The surface this nanobody covers is a mostly helical patch of heat shock protein 70 from durum wheat, *Triticum turgidum* subsp. *durum*, finished off by a short glycine-rich loop. Hsp70 proteins are chaperones that help other proteins fold; the chain used here may be only one domain of this one. Everything said here about binding, structures and outcomes alike, is computed and not measured.

Target, heat shock protein 70: MVQEAEEFAEDRKVRDKVDARNKLEACIYSAQPTANGELGDKMDDGDREKVREAAREAIDWLEANPEADKDDYVEKLKQLEDVCSPAFATAYGNSGGGHDDDAEEDNDQDEL

Starting nanobody: EVQLVESGGGLVQAGGSLRLSCVASGITLSDLDVAWYRQPPGNERDWVATIIFSTPVYADSVKGRFTVSRDNAKNTLYLQMNSLEPEDTATYYCWDAPNDIWGQGTLVTVSS

Here is the predicted structure of the unmutated complex.
């Protein structure tokens, strides 16, 4: 009974670890084509390179750390998110498209 | 094959609310940057809102009125639109950035 409970806890830890690794991998493999595609074309070169570098570093980390735990994968995912999220947010704002249309306008005169 | 299908559009009075759905098939939304865009009549598509990893991000014109959310079990992205204004009238699309896939769109008409 106690031994069975310990085995279930062990199995859950392994499952949680695999799930966290799979999340990290999925996010890496989404970030690369996003940076290399239409949204990446709306990034400045510095932001696009930071996203590419973060994804590459995460892949290298996965290969170097086969014994990583759940918390390690969660932390690495956080690091990837911290780089990618502001770059993607800026790119989405730029893809709202006509930024040149708004650049010199005074909004007060249009709202009256 | 990858498909995005929007629904929930319709006619609503100014000040009203609608909830749009984007159902994905052939991909898993939790792995992707899927965004809401809109195309007002006679205009280009403008970005509205997205979830980048786990962080919702909004265009300035909709902040505080629209809420984007995701239900991973249903593979569905939602857009809750409150305090609707006539300038929110548009065809609303979801877009999957990594694969550059658009949905067919759902029409929202806000009458004064």
């Amino acid at each position: 009974m106690v031994q069975e409970a310990e085995e279930f806890a062990e199995d859950r830890k392994v499952r949680d670890k695999v799930d966290a690794r799979n999340k990290l991998e999925a996010c890496i493999y989404s970030a690369q084509p996003t940076a290399n595609g239409e949204l990446g074309d709306k990034m400045d070169d510095g932001d696009r390179e930071k996203v590419r570098e973060a994804a590459r570093e995460a892949i290298d980390w996965l290969e170097a750390n086969p014994e990583a735990d759940k918390d390690d994968y969660v932390e690495k995912l956080k690091q990837l998110e911290d780089v990618c999220s502001p770059a993607f947010a800026t790119a989405y704002g730029n893809s709202g498209g006509g930024h040149d249309d708004d650049a010199e306008e005074d909004n007060d005169q249009d709202e009256l | 094959e990858v498909q995005l299908v929007e629904s929930g559009g319709g006619l609503v009075q100014a000040g009203g609310s609608l909830r749009l759905s984007c159902v994905a098939s052939g991909i898993t939304l939790s792995d992707l940057d899927v965004a809401w865009y809109r195309q007002p009549p006679g205009n280009e598509r403008d970005w509205v809102a997205t979830i980048i990893f786990s962080t919702p991000v909004y265009a300035d014109s909709v902040k505080g009125r629209f809420t984007v959310s995701r239900d991973n079990a249903k593979n569905t992205l939602y857009l809750q639109m409150n305090s609707l204004e006539p300038e929110d009238t548009a065809t609303y699309y979801c877009w999957d950035a990594p694969n550059d896939i658009w949905g067919q769109g759902t029409l929202v008409t806000v009458s004064s």

Residues are counted straight along each chain, not by an antibody numbering scheme. On the target, the patch runs from K23 to E38 and L39, then from L77 to Y92, and on to G97. It mixes greasy side chains (L39, L77, L80, F88), small ones (A26, C27, A89) and acidic ones (E38, E81), with the aromatic Y92 near the middle.

The starting nanobody is the first parent. From its CDR1, D31 packs against A26, D33 against F88 and A35 against Y92. From CDR2, T50 meets Y92, I52 sits among S85, F88, A89 and Y92, and F53 reaches C27, E81 and C84. From CDR3, W95 covers E38, L39 and Y92, while P98 rests on S30 and P33. Framework residues Y37 and W47 also lie on Y92, and Y37 hydrogen-bonds to S95. One feature looks awkward: the binder's D100 sits near the target's E38, negative beside negative.

The first candidate carries two swaps, F to L at position 53 and D to R at position 100. It comes out far behind the parent in the prediction, and the parent stays. F53 in CDR2 packs on C27, E81 and C84, while D100 in CDR3 faces E38. The modelled complex is too uncertain to show what L53 or R100 would touch. Arginine could in principle answer E38's charge, but with both swaps made together, neither can be blamed.

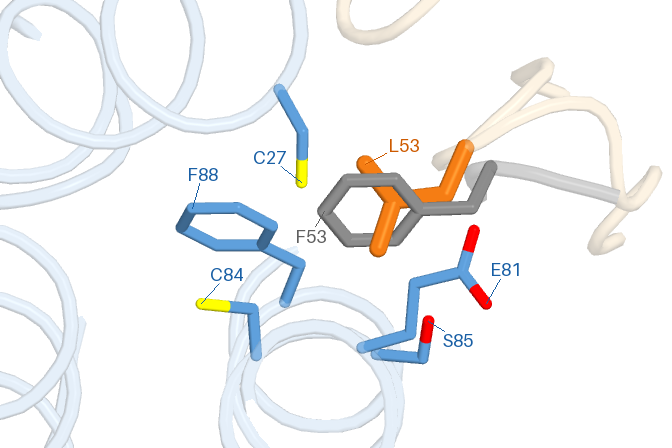
F to L at position 53, with the old side chain in gray, the new one in orange and target residues C27, E81, C84, S85 and F88 in blue. The close-ups each come from a single predicted structure, whose polar contacts are dashed; the text counts only contacts that most of the models share.

Next comes T to Y at position 50. This candidate also comes out far behind, so the parent is unchanged. T50, in CDR2, is a small residue resting on Y92 of the target. No trustworthy placement emerges for Y50; the likely problem is size, since tyrosine is much bulkier than threonine.

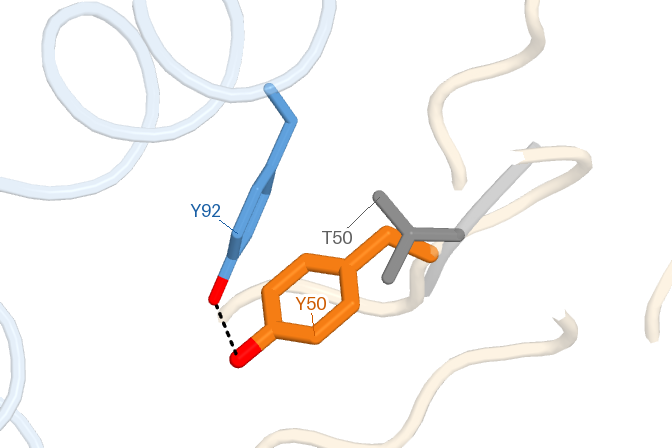
T to Y at position 50, beside target residue Y92.

Another candidate pairs L to Y at position 32 with F to T at position 53. It comes out behind the parent, which is kept. L32, in CDR1, only grazes S30 in the parent, whereas F53 has its three firm contacts on C27, E81 and C84. The new contacts cannot be read with confidence. Threonine offers much less greasy surface than phenylalanine, which may contribute, but the pair leaves the shares unsettled.

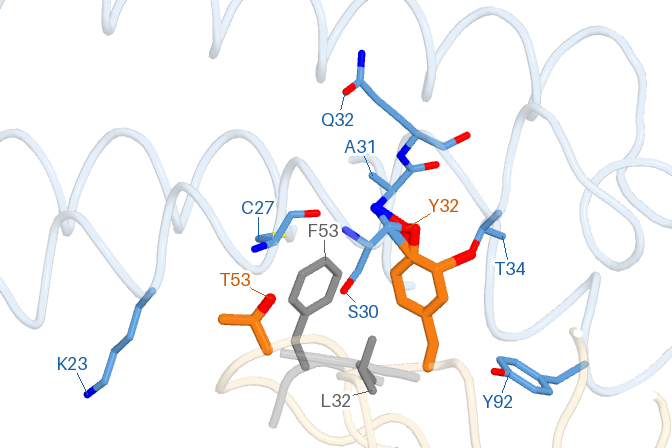
L to Y at position 32 and F to T at position 53, with target residues including K23, C27, S30, A31 and Y92.

Position 53 is changed alone in the following candidate, F to M. It comes out behind in the prediction, and the parent holds. M53 still packs on C27, E81 and C84, exactly the residues F53 touches, so the contact list does not explain the drop. Methionine is greasy but lacks an aromatic ring, which may be part of it. The model also brings the binder's E44 close to the target's D101, two negative charges together.

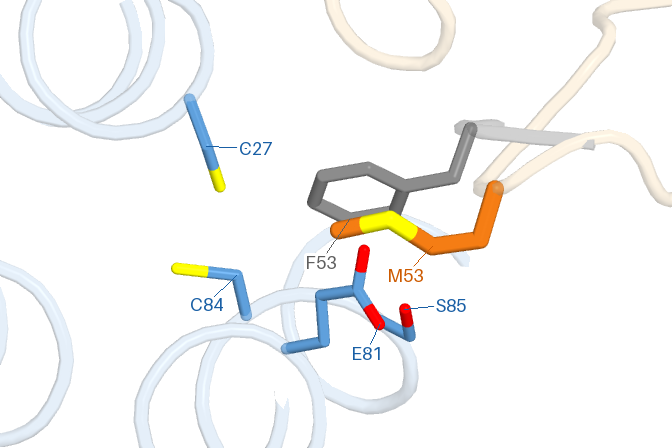
F to M at position 53, with target residues C27, E81, C84 and S85.

Now A to F at position 35. The candidate comes out far behind, and the parent carries on. A35 lies in CDR1 and packs on the target's Y92. Its replacement has no reliable modelled position. Phenylalanine is far larger than alanine, so crowding is a reasonable guess, even though two aromatic rings can often pair well.

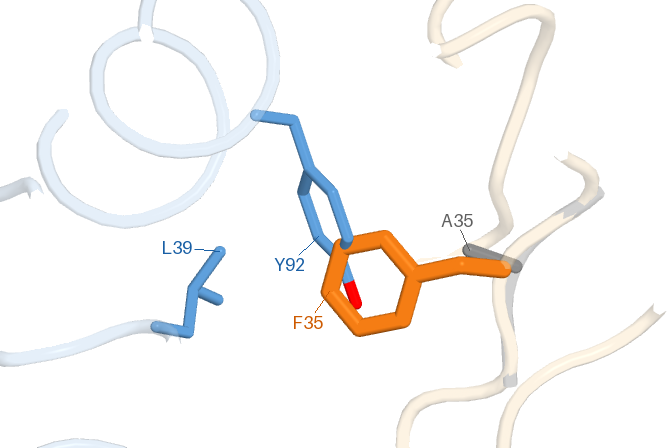
A to F at position 35, with target residues L39 and Y92.

The swap in this candidate is V to P at position 57, toward the end of CDR2. It comes out far behind the parent, which stays in place. V57 makes only slight contact with A89, so lost contact alone hardly accounts for so large a fall. Proline restricts the backbone, and a disturbed loop is one possible cause; the model gives no dependable view of P57.

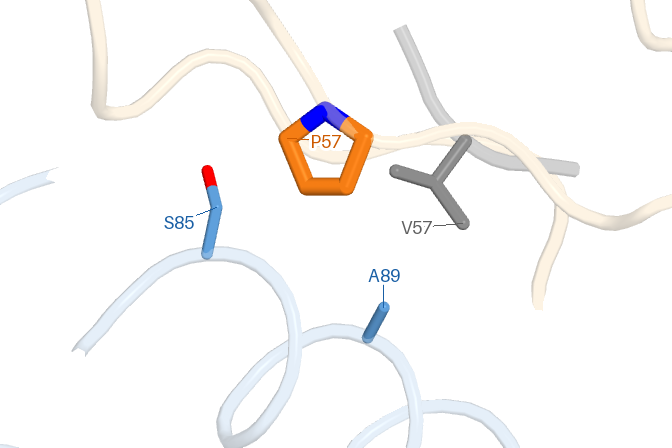
V to P at position 57, with target residues S85 and A89.

One residue earlier, a candidate takes P to E at position 56. It comes out level with the parent, so nothing is carried forward. P56 has no lasting contact with the target, and neither does E56. The prediction seems indifferent to the added charge here, as might be expected of a side chain that stays clear of the interface.

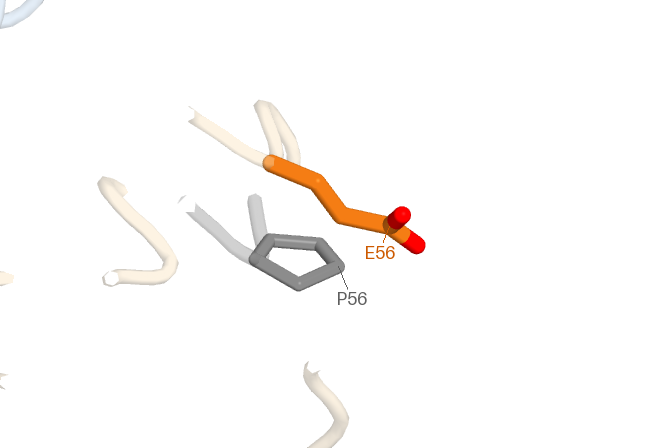
P to E at position 56, where no target residue is close enough to be drawn.

I to W at position 52 is next. The candidate comes out far behind, leaving the parent as it was. I52 sits in CDR2 among S85, F88, A89 and Y92 of the target, a largely greasy setting. Tryptophan is greasy too, but much larger, and it probably asks for more room than there is. Its modelled contacts are too unsure to describe.

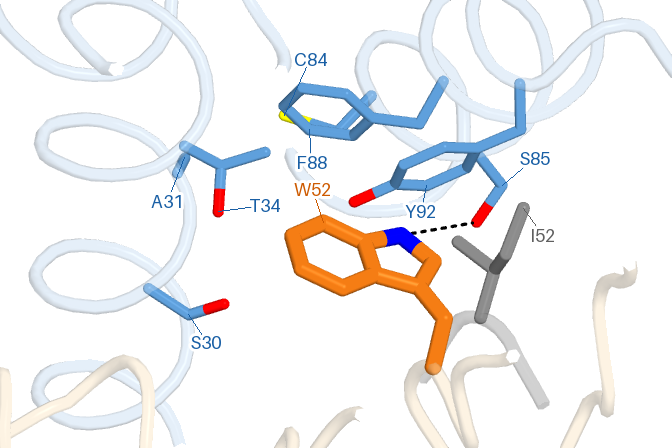
I to W at position 52, with target residues including S85, F88 and Y92.

A further candidate joins D to N at position 33 with I to L at position 52. It comes out ahead of the parent in the prediction and becomes the new parent, so both swaps are carried forward. D33 packs on F88; N33 instead packs on Y92 and hydrogen-bonds to it. L52 keeps S85, F88 and A89 but gives up Y92. Elsewhere L32 picks up A31, and P98 loses P33. Removing a negative charge beside aromatic residues may help, though the pair does not show which swap matters more.

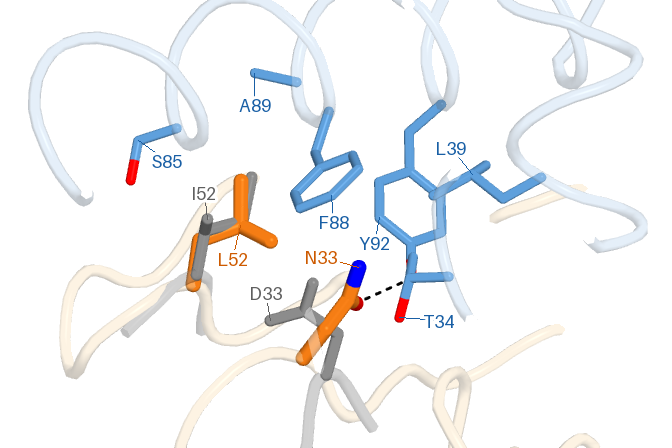
D to N at position 33 and I to L at position 52, with target residues including F88, A89 and Y92.

Against this new parent, T to K at position 55 is tried. The candidate comes out level, and the parent is retained. T55, in CDR2, just brushes E81, and K55 does no more. A lysine near a glutamate might be expected to form a salt bridge, but none is modelled. N33 loses its Y92 contacts and P98 regains P33, shifts that leave the overall prediction where it was.

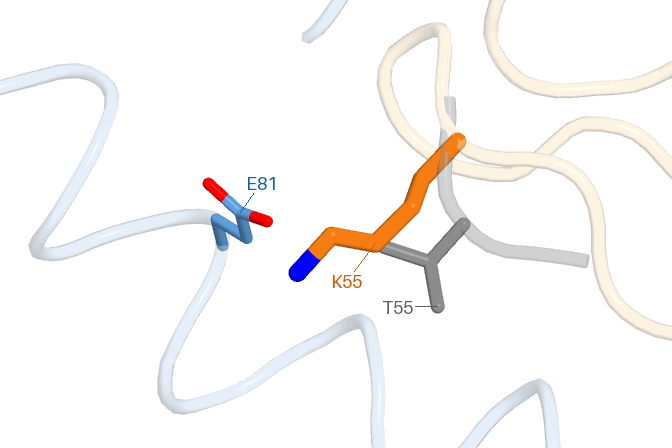
T to K at position 55, with target residue E81.

Two swaps follow together, S to E at position 30 and L to V at position 52. The candidate comes out behind, and the parent remains. S30 of the binder touches S30 of the target only lightly, and E30 has no steady contact. V52 keeps S85 and F88 but drops A89, in line with its shorter side chain. N33 also loses Y92, while V57 gains A89. The two swaps cannot be separated.

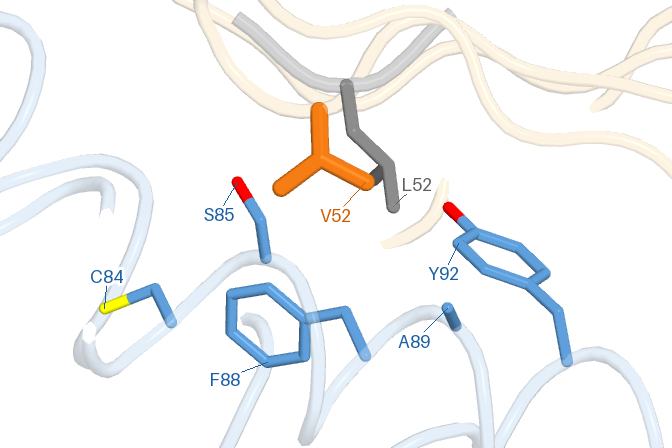
L to V at position 52, with target residues C84, S85, F88, A89 and Y92.

In CDR3, a candidate makes P to N at position 98. It comes out far behind the parent, which is kept. P98 packs on S30 of the target; N98 has only faint contact with Y29, S30, P33 and T34. Asparagine is more polar than proline, and it may suit this spot less well. D31 also loses K23, and N33 loses its packing on Y92.

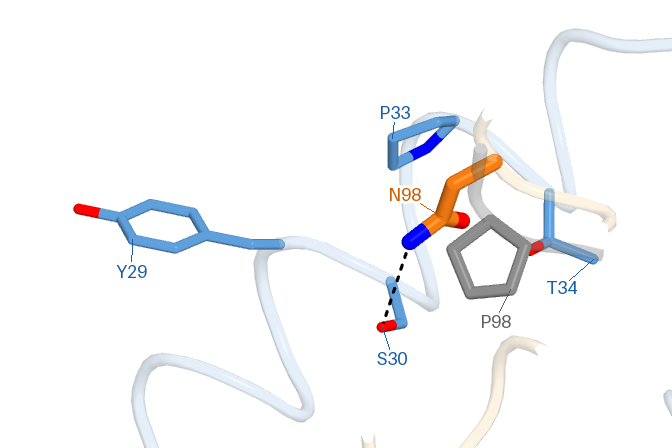
P to N at position 98, with target residues Y29, S30, P33 and T34.

F to L at position 53 returns, this time by itself. It comes out far behind in the prediction, and the parent stands. In this parent F53 packs on C27, L77, L80, E81 and C84; L53 holds only C27 and E81. The smaller, non-aromatic side chain probably fills the site less well. This isolates the swap, and it weakens any case against the arginine that once accompanied it at position 100.

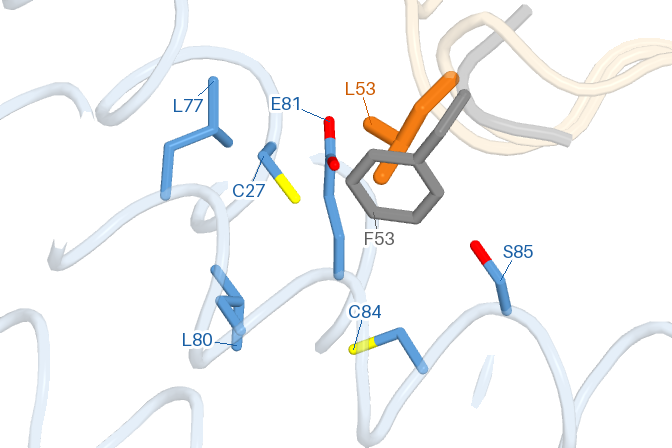
F to L at position 53, with target residues including C27, L77, L80, E81 and C84.

The next swap is L to F at position 52. This candidate comes out far behind, and the parent does not change. L52 packs on S85, F88 and A89. The model gives no firm account of F52, but its greater bulk is a plausible obstacle, as with the tryptophan tried here earlier.

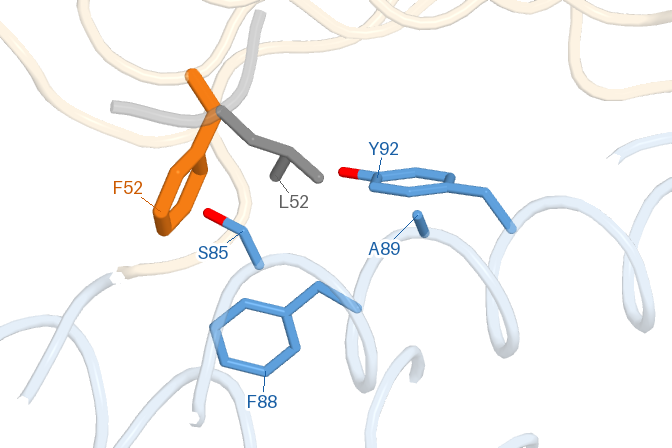
L to F at position 52, with target residues S85, F88, A89 and Y92.

Then V to I at position 57. The candidate comes out ahead in the prediction and takes over as the parent, with I57 carried forward. V57 has no steady contact in the old parent, whereas I57 packs on A89. The slightly larger greasy side chain probably reaches the target better. The gain comes even though L32 loses A31 and A35 loses Y92 in the model.

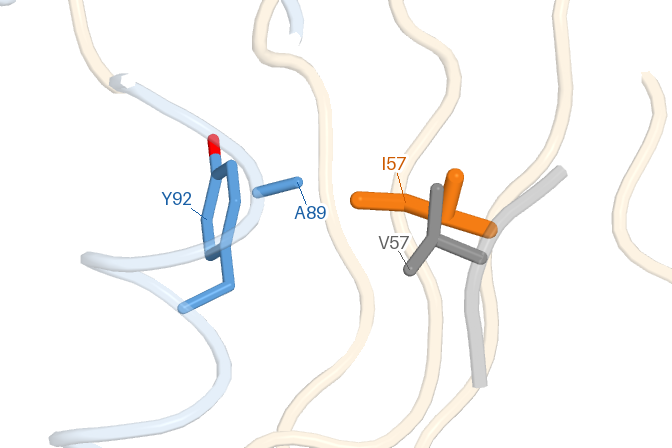
V to I at position 57, with target residues A89 and Y92.

This candidate combines L to I at position 52 with T to K at position 55. It comes out behind the new parent, which is kept. I52 packs on S85, F88 and A89 and adds Y92, also touched now by A35, I57 and W95. Yet D31 loses A26, L32 loses C27 and N33 loses its hydrogen bond to T34. The extra contacts on Y92 do not bring a better prediction. K55 alone came out level on an earlier parent, which points toward I52 without proving it.

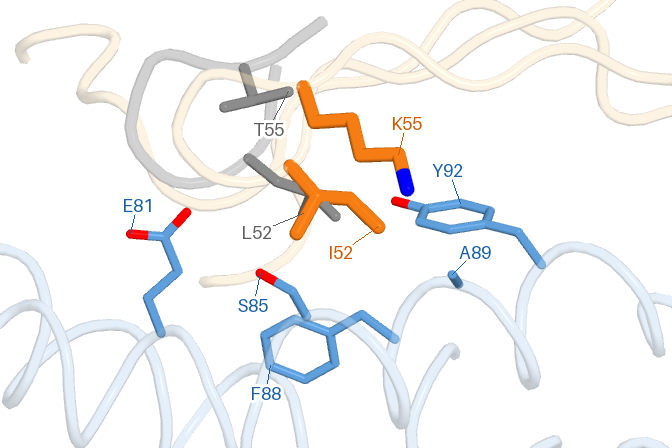
L to I at position 52 and T to K at position 55, with target residues E81, S85, F88, A89 and Y92.

Position 98 is changed again, P to S. The candidate comes out far behind, and the parent goes on. P98 packs on S30 and P33 here, while S98 meets S30, P33 and T34 only lightly. Serine is smaller and more polar, a likely disadvantage. L32 also loses its hold on C27 and S30.

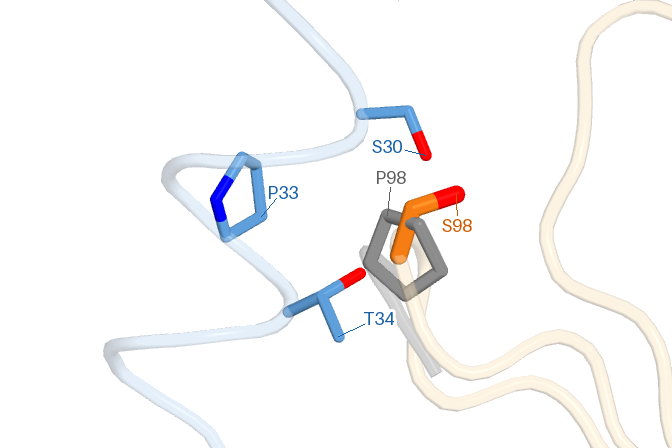
P to S at position 98, with target residues S30, P33 and T34.

F to M at position 53 now comes with A to T at position 97. Together they come out far behind, so the parent is unchanged. M53 keeps C27 and E81 but loses L77, L80 and C84. T97, in CDR3, does more than A97: it packs on T34 and L39 and hydrogen-bonds to Y92. Those additions do not rescue the candidate, and the weaker packing at 53 may be why, though the pair is not separated.

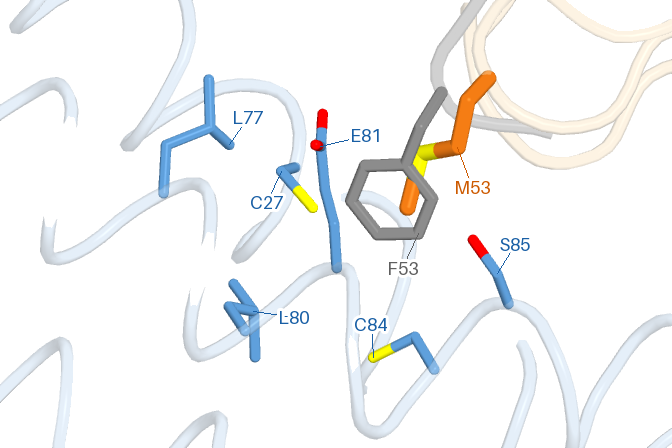
F to M at position 53, with target residues including C27, L77, L80, E81 and C84.

A candidate with L to K at position 32 comes next. It comes out far behind the parent, which keeps its place. L32 packs on C27 and S30 of the target. K32 has no dependable modelled contacts, but a charged lysine is probably a poor replacement for a greasy leucine in this spot.

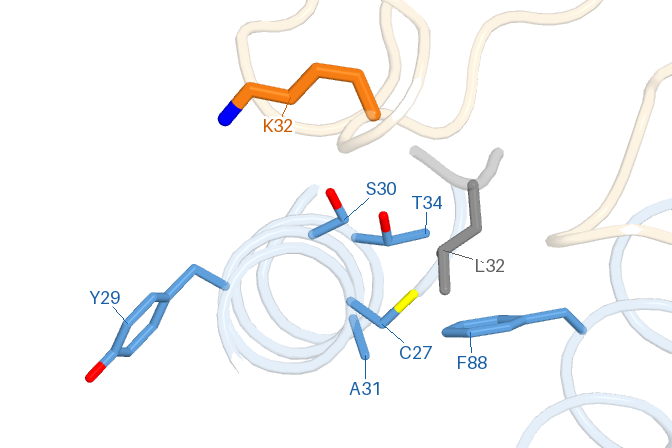
L to K at position 32, with target residues including C27, S30, A31 and F88.

The best design overall is therefore the parent carrying N33, L52 and I57. It comes out far ahead of the starting nanobody in the prediction, with moderate confidence in its modelled interface. There N33 hydrogen-bonds to T34 and Y92, D31 forms a salt bridge with K23, and F53 packs across C27, L77, L80, E81 and C84.

Best design: EVQLVESGGGLVQAGGSLRLSCVASGITLSDLNVAWYRQPPGNERDWVATILFSTPIYADSVKGRFTVSRDNAKNTLYLQMNSLEPEDTATYYCWDAPNDIWGQGTLVTVSS

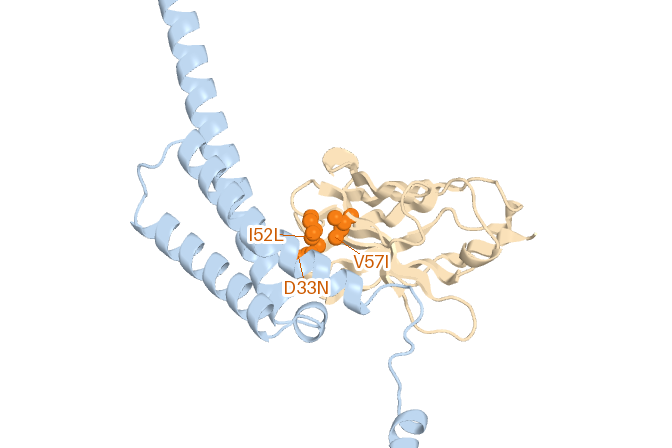
The whole final complex, with the target in pale blue, the binder in pale orange and the side chains that differ from the start as orange spheres.

What the predictions favor for this target is a greasy, closely sized CDR2 supported by CDR1 and CDR3. Position 53 wants phenylalanine: leucine and methionine each fall behind alone, and threonine does so in a pair. Position 52 wants a mid-sized greasy residue, with leucine the best supported; phenylalanine and tryptophan fall far behind, while the evidence against valine and isoleucine comes from pairs. At 57, isoleucine is favored over valine, and proline is best avoided.

In CDR3, proline at 98 is favored over asparagine and serine. In CDR1, leucine at 32 is favored over lysine, and asparagine at 33 looks useful, though it arrived with L52. Small residues facing Y92, A35 and T50, are better left small than made into large aromatics. Positions 55 and 56 tolerate a charge but gain nothing from it. The negative pair of D100 and E38 remains in the best design, and since arginine at 100 was tried only alongside a harmful swap, that question stays open. Above all, extra contacts alone do not promise a better prediction; what appears to matter is keeping the well-fitted greasy ones.